# Side-chain swaps in a minibinder for 7,8-dihydroneopterin aldolase

The target is 7,8-dihydroneopterin aldolase from a Gemmatimonadota bacterium.

Target sequence: MCEISPLQSRNRPCHHPTGLSRSRTARATGRRIRGRSGQLAIYSKPLDLTHGIVNISTMTNDVLRIKNMAFYGYHGLFEEEAKLGQKFEVDVEIYGNFRGFAHNNTSQSVDYPRVCKIVEQVVTGERFGLVEALADRIADVLQSELGLSKLLVRVRKPNPPVSVNFDGVEVEVRRET

Starting binder sequence: MRYTEEDRRAQREGWRALWFVERYGPGSPEENAEARRHLRRYIRILEELADSVSPDYAAAARRWIAEARRALRRL

Structure prediction before any mutation:
Amino acid sequence: MCEISPLQSRNRPCHHPTGLSRSRTARATGRRIRGRSGQLAIYSKPLDLTHGIVNISTMTNDVLRIKNMAFYGYHGLFEEEAKLGQKFEVDVEIYGNFRGFAHNNTSQSVDYPRVCKIVEQVVTGERFGLVEALADRIADVLQSELGLSKLLVRVRKPNPPVSVNFDGVEVEVRRET
Amino acid sequence: MRYTEEDRRAQREGWRALWFVERYGPGSPEENAEARRHLRRYIRILEELADSVSPDYAAAARRWIAEARRALRRL
Repeated sequence: MCEISPLQSRNRPCHHPTGLSRSRTARATGRRIRGRSGQLAIYSKPLDLTHGIVNISTMTNDVLRIKNMAFYGYHGLFEEEAKLGQKFEVDVEIYGNFRGFAHNNTSQSVDYPRVCKIVEQVVTGERFGLVEALADRIADVLQSELGLSKLLVRVRKPNPPVSVNFDGVEVEVRRET
Repeated sequence: MRYTEEDRRAQREGWRALWFVERYGPGSPEENAEARRHLRRYIRILEELADSVSPDYAAAARRWIAEARRALRRL
């Protein structure tokens, strides 16, 4: 069981686990609209730029990011990992449409405290040999418990007990129904 | 060495104390006393484990012990 001390619940500065040079610009991903193809009717008429497309991809693809949840865990194939333990980090991204939340209507909002609790329960209460399996399991439980249709889970071993000098390993699992 | 679920819980508590001290530094006297207890127990467990694992894992344990000792010096 992971307990959060009262100190951790106090008002604290925002934490940015990545180098922070990574802005949200890398997340401008929802647009798959092919462009304005105004080129296709060159001889007879201009391309219809408003043809609908079709596209669901023109709708918003807003995201809630829960960044760098840190745990001490015992996942791994080797006996030493089971004894020594190591740090694990988890990111969760939940995609949706957040327009119209101006009146604090919580009935459709993401319950991120519950997301954090589910992640903690899986990471500290179950055990896997492969980080891919841990990430897959977190995604499964989040989808089944919360009904989430589009999400991403990253799991990291930032300091694995190996002799190589690197920033560890990370797996990313994506789900969309 | 016998390694129990109580030892695993103590490792998690010690690591959590280490994480908190590295991020936020010392707290109240009561908080610091609790953190010292958790960090010292964490170090003891890692020292015992380092004697019973392969050289690569022992080196990892020693690195984590050093981090915990640095945190103790800040308290």

All structures, and all gains, losses and neutral effects described here, are computed estimates rather than measurements.

## Binder helix 1 and its surroundings

Step 1 applies R16A, F20L and E31M to the starting binder, which is the initial working design. Binder R16 grazes target C2, E3 and Q8, binder F20 grazes target R12, and binder E31 has no lasting contact. The calculation disfavors the set, and it is dropped. The variant cannot be placed reliably on the target, which such faint original contacts do not explain.

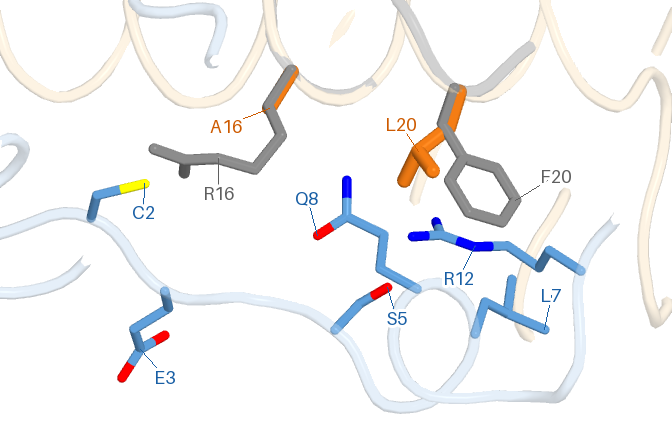
R16A and F20L overlaid on the earlier pose near target C2, E3, Q8 and R12, with old side chains gray, new ones orange and target residues blue. Each close-up shows one of several predicted models, with close polar atoms joined by dashes; the text goes by what most predictions agree on, which may be fewer bonds.

Step 2 makes the single swap R23G, at a helix 1 position with no persistent target contact. It is predicted to be harmful and is not kept. No dependable binding arrangement emerges, possibly because flexible glycine destabilizes the helix, although the contacts offer no explanation.

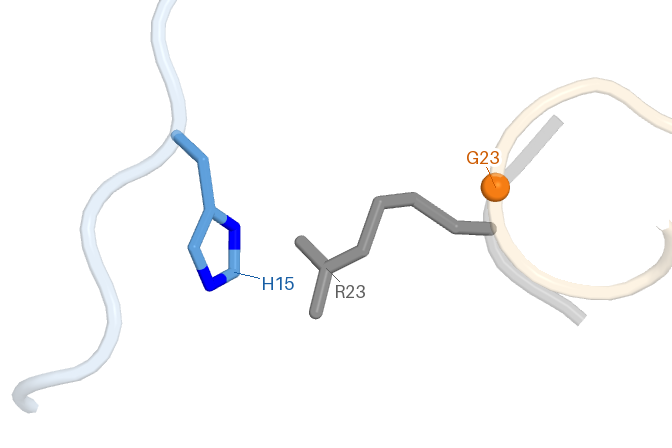
R23G overlaid on the earlier pose, with target H15.

Step 3 combines R8E with R23L. Unlike R23, binder R8 is at the interface: it lies against target Y74, hydrogen-bonds to it through its own backbone, bonds to the target A82 backbone, and sits near the like charge of target R127. The pair is expected to hurt and is discarded. The binder's placement becomes uncertain, so any benefit from offering R127 an opposite charge is not apparent.

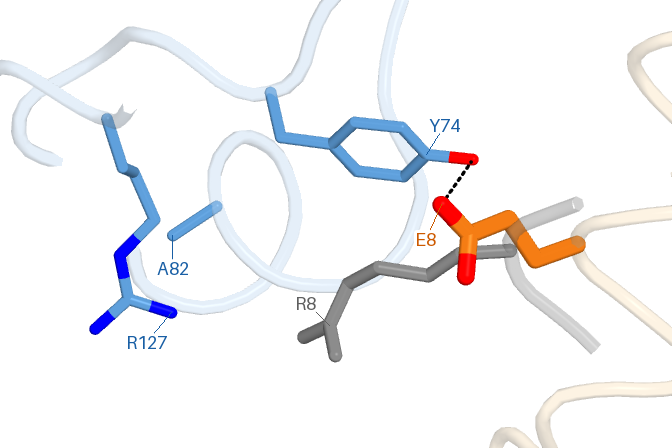
R8E with target Y74, A82 and R127.

Step 4 introduces R8Y and Q11W. One helical turn from R8, binder Q11 rests against target Y72 and Y74 and hydrogen-bonds to Y74 and the L84 backbone. The modelled interface deteriorates, and the working design stands. With no trustworthy structure to inspect, one can only infer that the bulky rings may crowd the site or disrupt its hydrogen bonds.

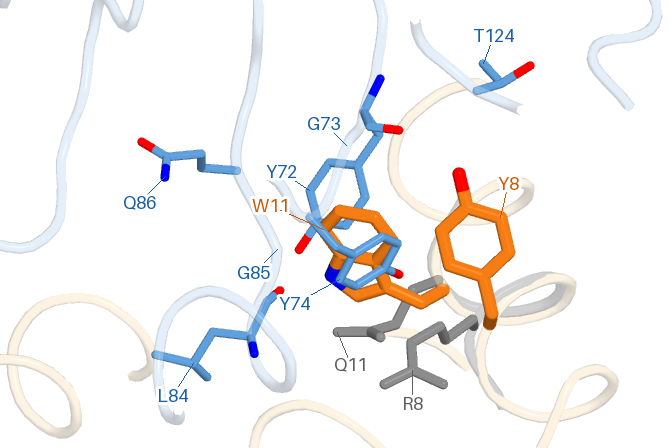
R8Y and Q11W overlaid on the earlier pose, among target residues including Y72, Y74 and L84.

Step 5 pairs Q11M, at the same glutamine beside the target tyrosines, with R23E at the noncontacting arginine. These swaps are disfavored and left behind. The complex is poorly defined. Methionine is similar in size to glutamine but cannot reproduce its amide hydrogen bonds, though R23E could equally be responsible.

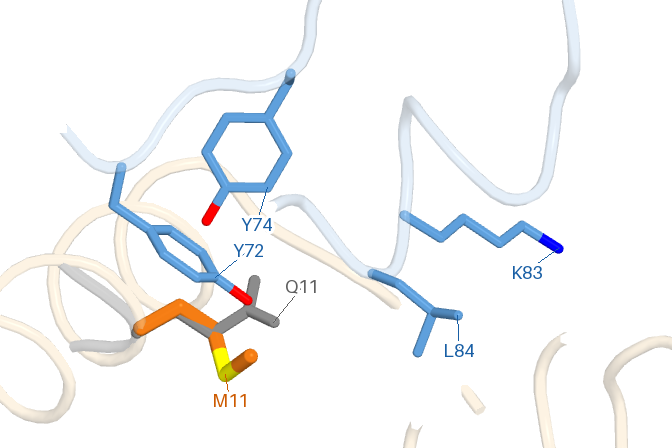
Q11M overlaid on the earlier pose, with target Y72, Y74, K83 and L84.

## Around target Y72 and K83, and the binder's periphery

Step 6 tests Y3W and Y42M. Binder Y3, in the opening loop, contacts target K83 and hydrogen-bonds to its backbone, while binder Y42 in helix 2 leans on target Y72. The combination is predicted to be harmful, so both tyrosines stay. No clear binding mode remains, and either the larger ring at position 3 or the loss of aromatic contact at position 42 could be the cause.

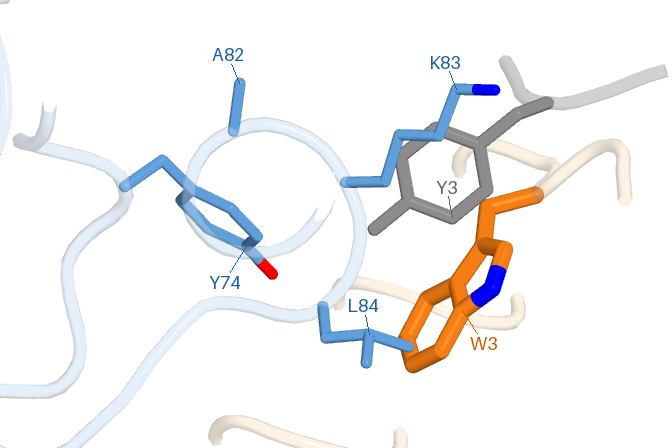
Y3W with target Y74, A82, K83 and L84.

Step 7 brings together Q11M, E31Y and S54Y. Binder Q11 bonds to target Y74 and L84, binder E31 has no regular partner, and the binder loop residue S54 just reaches target E80. The calculation disfavors the trio, which is set aside. The binder's position is again unresolved. Losing the Q11 amide is a plausible factor, but these swaps do not isolate it.

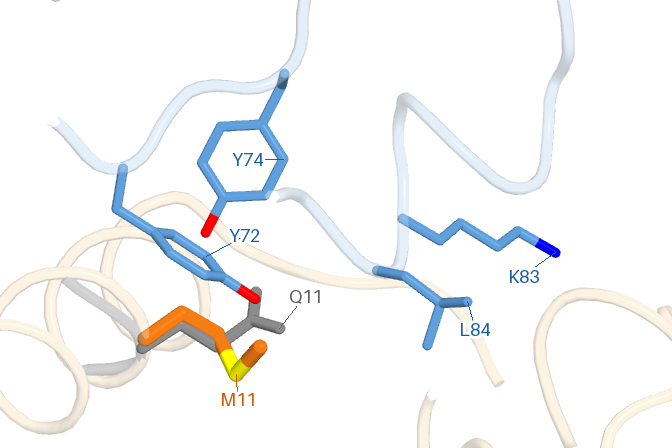
Q11M superimposed on the earlier pose beside target Y72, Y74, K83 and L84.

Step 8 makes R23I alone, replacing the arginine that lacks a steady target partner. It is expected to hurt, and the starting sequence remains the working design. The variant has no reliable placement. Isoleucine, like glycine, suits a helix less well than arginine, but the helix-friendly leucine and glutamate also appear in disfavored variants. All four remove a positive charge, which may matter in a way the contacts do not reveal.

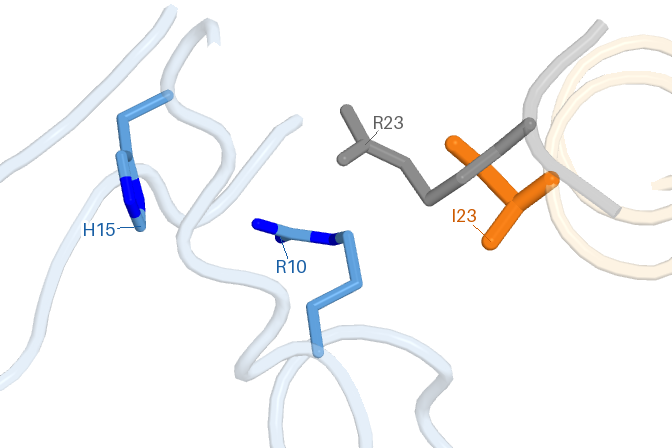
R23I with target R10 and H15.

## Binder helices 1 and 3 across the target face

Step 9 combines R16Y with Y57H. Binder R16 only skims the target's N-terminal region, whereas binder Y57 in helix 3 sits against target E80, E81, L84 and P161. The pair is predicted to be harmless but brings no advantage, and it is not adopted. In a shifted pose, binder Y16 brushes target Q8, and H57 gives up E81 while hydrogen-bonding to the P161 backbone. Binder Q11 gains a bond to the target K83 backbone, and binder R8 is no longer close to target R127. These gains and losses may roughly cancel.

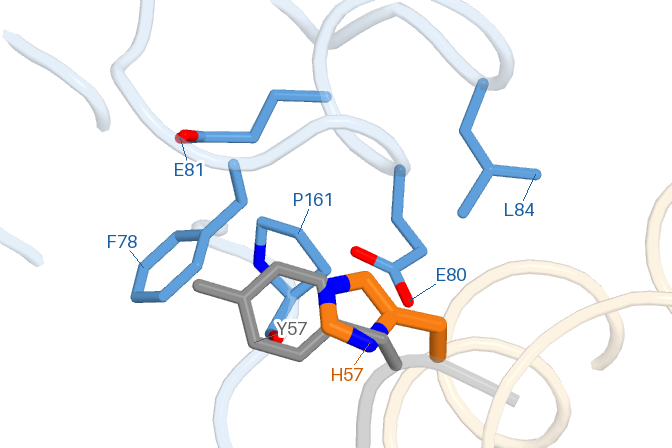
Y57H with target F78, E80, E81, L84 and P161.

Step 10 applies R12Q, F20Y and Y57F. Binder R12 rests on target Y72, binder F20 lightly touches target R12, and binder Y57 occupies the site between target E80 and P161. The modelled interface improves, and all three swaps enter the working design.

Binder Q12 contacts target Y72 and Y74 and hydrogen-bonds to the Y72 backbone. Binder F57 keeps the tyrosine's partners and adds target F78, binder Y20 merely grazes target S5, and binder Q11 gains a bond to the target K83 backbone. A compact amide near exposed backbone and a less polar ring beside F78 are both plausible contributors, but their effects cannot be separated.

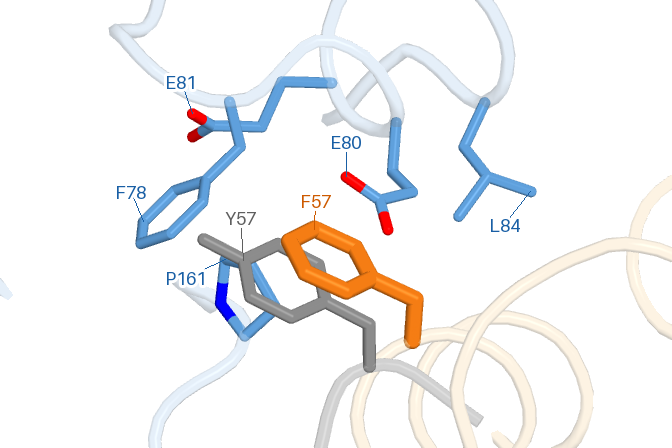
Y57F with target F78, E80, E81, L84 and P161.

Step 11 makes W64Y in helix 3, where the tryptophan lies over target G85 and Q86. The swap is predicted to be helpful and is carried forward. The binder repositions, and Y64 contacts target Q86 and K87 and hydrogen-bonds to the K87 backbone. Here the credit belongs to a single swap, probably because a smaller ring tipped with a hydroxyl fits this polar strand better.

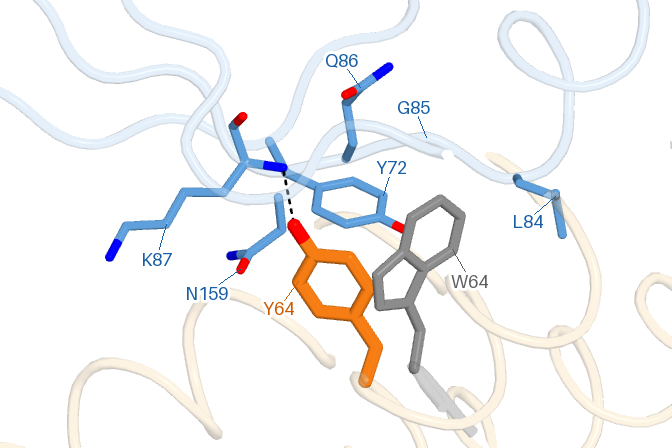
W64Y with target Y72, L84, G85, Q86, K87 and N159.

Step 12 tries R16T and Y64F. In the working design, binder R16 now forms a salt bridge with target E120, and binder Y64 bonds to the target K87 backbone. The calculation disfavors the pair, and neither is kept. As the pose moves, T16 only brushes target Q8, F64 contacts target L84 and Q86 without a hydrogen bond, and binder L49 parts from L84. Removing the charge, the hydroxyl or both likely accounts for the decline.

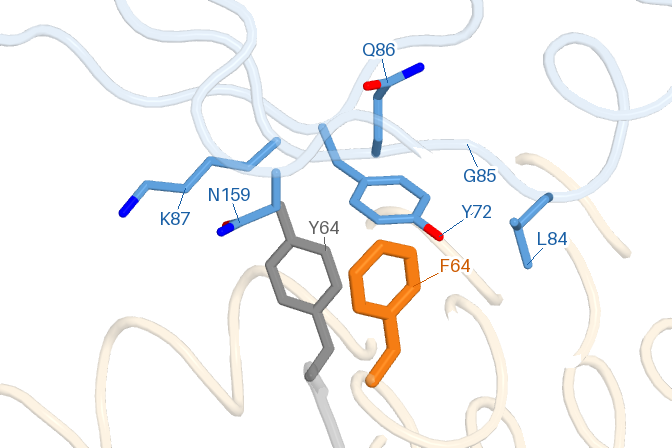
Y64F with target Y72, L84, G85, Q86, K87 and N159.

Step 13 makes R8K, where the arginine contacts target Y74 and bonds to the target A82 backbone. The predicted effect is neutral, and R8 stays. In an altered pose, K8 loses the A82 bond but still lies against Y74 and hydrogen-bonds to it through its own backbone. A long, positively charged side chain seems sufficient here.

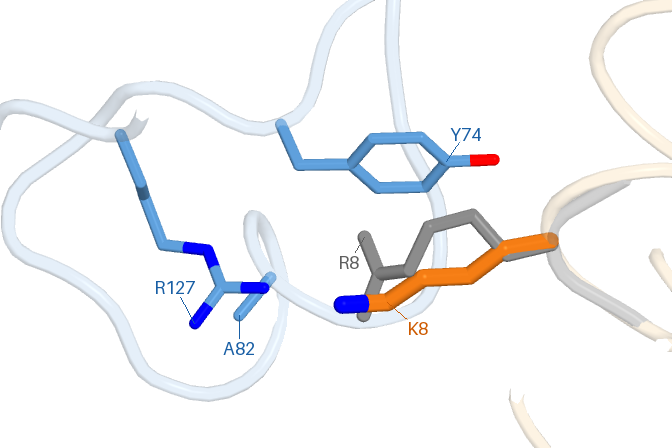
R8K with target Y74, A82 and R127, the old binder overlaid on the new pose.

## The patch around target E80 and P161

Step 14 combines D56N, F57V and Y64F. Binder D56 skims target P161, V162 and S163, binder F57 contacts target F78, E80, E81, L84 and P161, and binder Y64 engages target Q86 and K87. The modelled interface deteriorates sharply, and the set is rejected. No credible placement is found. Removing the ring at position 57 and the hydroxyl at position 64 may undermine two helix 3 anchors at once.

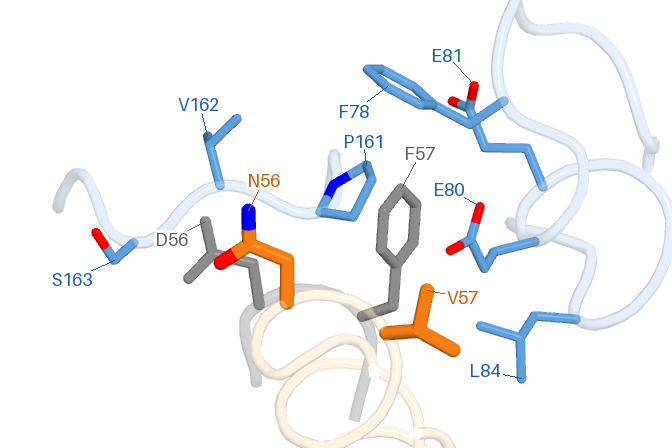
F57V and D56N overlaid on the earlier pose, with target F78, E80, E81, L84 and P161 to S163.

Step 15 applies Q12R and F57Q, changing the glutamine bonded to the target Y72 backbone and the ring beside target F78. The pair is expected to hurt greatly and is dropped. Binder R12 touches target Y74 but not Y72, and binder Q57 keeps target E80, L84 and P161 while losing F78 and E81. New contacts from binder D56 to target V162 and S163 apparently cannot offset losses on both helices.

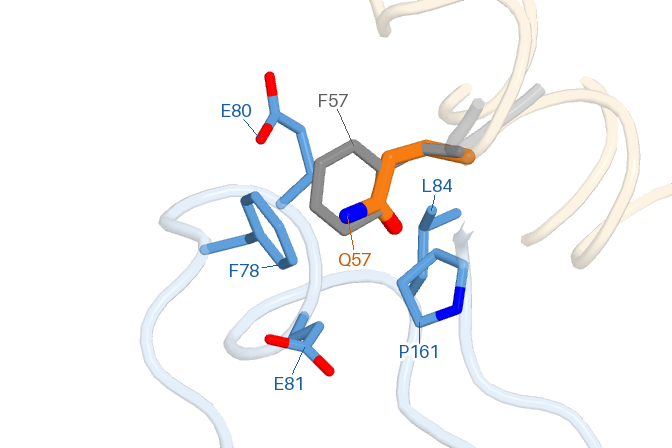
F57Q with target F78, E80, E81, L84 and P161.

Step 16 pairs R16K, at the salt bridge to target E120, with F57V, at the ring spanning target F78 and P161. It is predicted to be harmful, leaving the working design unchanged. The binder shifts, K16 finds no stable partner despite retaining the charge, and V57 loses target F78 and E81, although binder D56 gains target V162. Valine is probably too short to span this patch, but the lost salt bridge may also count.

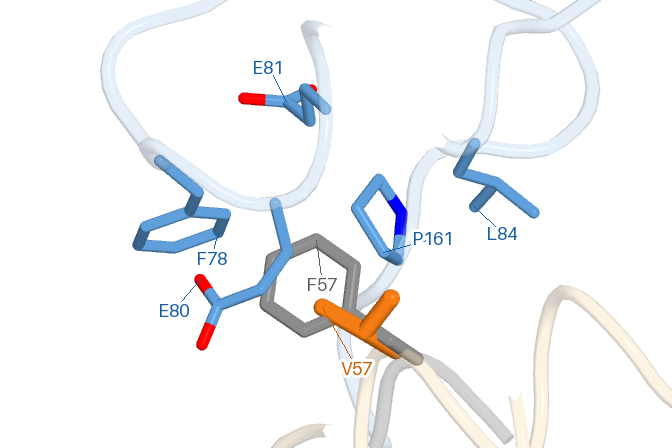
F57V with target F78, E80, E81, L84 and P161.

Step 17 introduces Y20L and V53L. Binder Y20 has no consistent target contact, and V53, in the loop before helix 3, touches target E80. The calculation favors the pair, and both join the working design.

Binder L20 still lacks a steady partner and L53 still touches E80, but neighboring S54 now hydrogen-bonds to E80 through both backbone and side chain. Binder Y64 gains target L84 and loses its bond to K87, while binder L49 and F57 release L84. The longer leucine may settle the loop against E80, though a contribution from Y20L cannot be excluded.

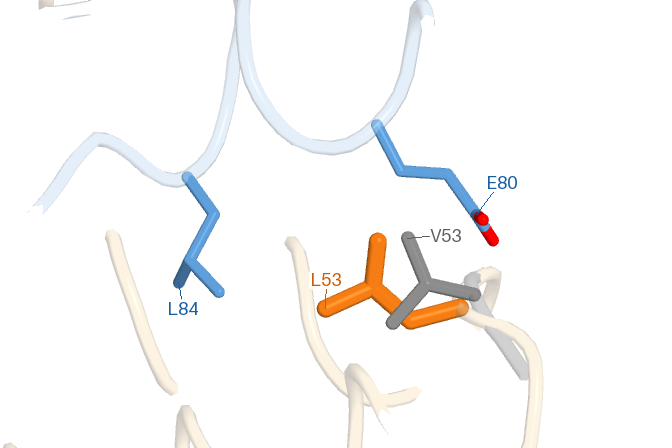
V53L with target E80 and L84.

## The interface as a whole

The design from step 17 is the best overall, and the calculation strongly favors it over the start. Its net swaps are R12Q, F20L, V53L, Y57F and W64Y, and its interface is predicted with confidence.

Final binder sequence: MRYTEEDRRAQQEGWRALWLVERYGPGSPEENAEARRHLRRYIRILEELADSLSPDFAAAARRYIAEARRALRRL

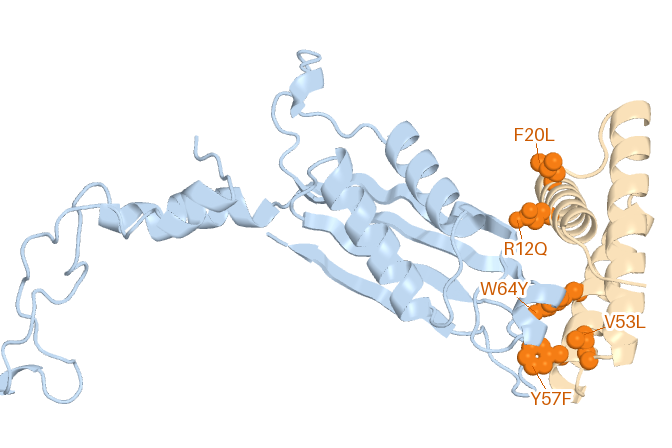
The whole final complex, with the target pale blue, the binder pale orange and side chains that differ from the start as orange spheres.

Around target Y72 and Y74, the predictions favor glutamines at binder positions 11 and 12, which can both lie against the rings and bond to the target backbone, along with arginine or lysine at position 8. Binder W15, W19 and Y42 cover target A70 to Y72, and binder Y3 holds target K83, although none of these is tested alone.

Near target E80 and P161, the predictions favor an aromatic ring at binder position 57, with phenylalanine in the best design and L53 and S54 alongside. At position 64 they prefer tyrosine to tryptophan. In the final model, binder R63, Y64 and E67 all hydrogen-bond to target N159.

The predictions argue directly against glycine or isoleucine in place of binder R23, despite its lack of steady contact. On evidence from combined swaps only, they also discourage valine or glutamine at position 57, phenylalanine at 64, methionine or tryptophan at 11, glutamate or tyrosine at 8, and replacing R16 when it pairs with target E120.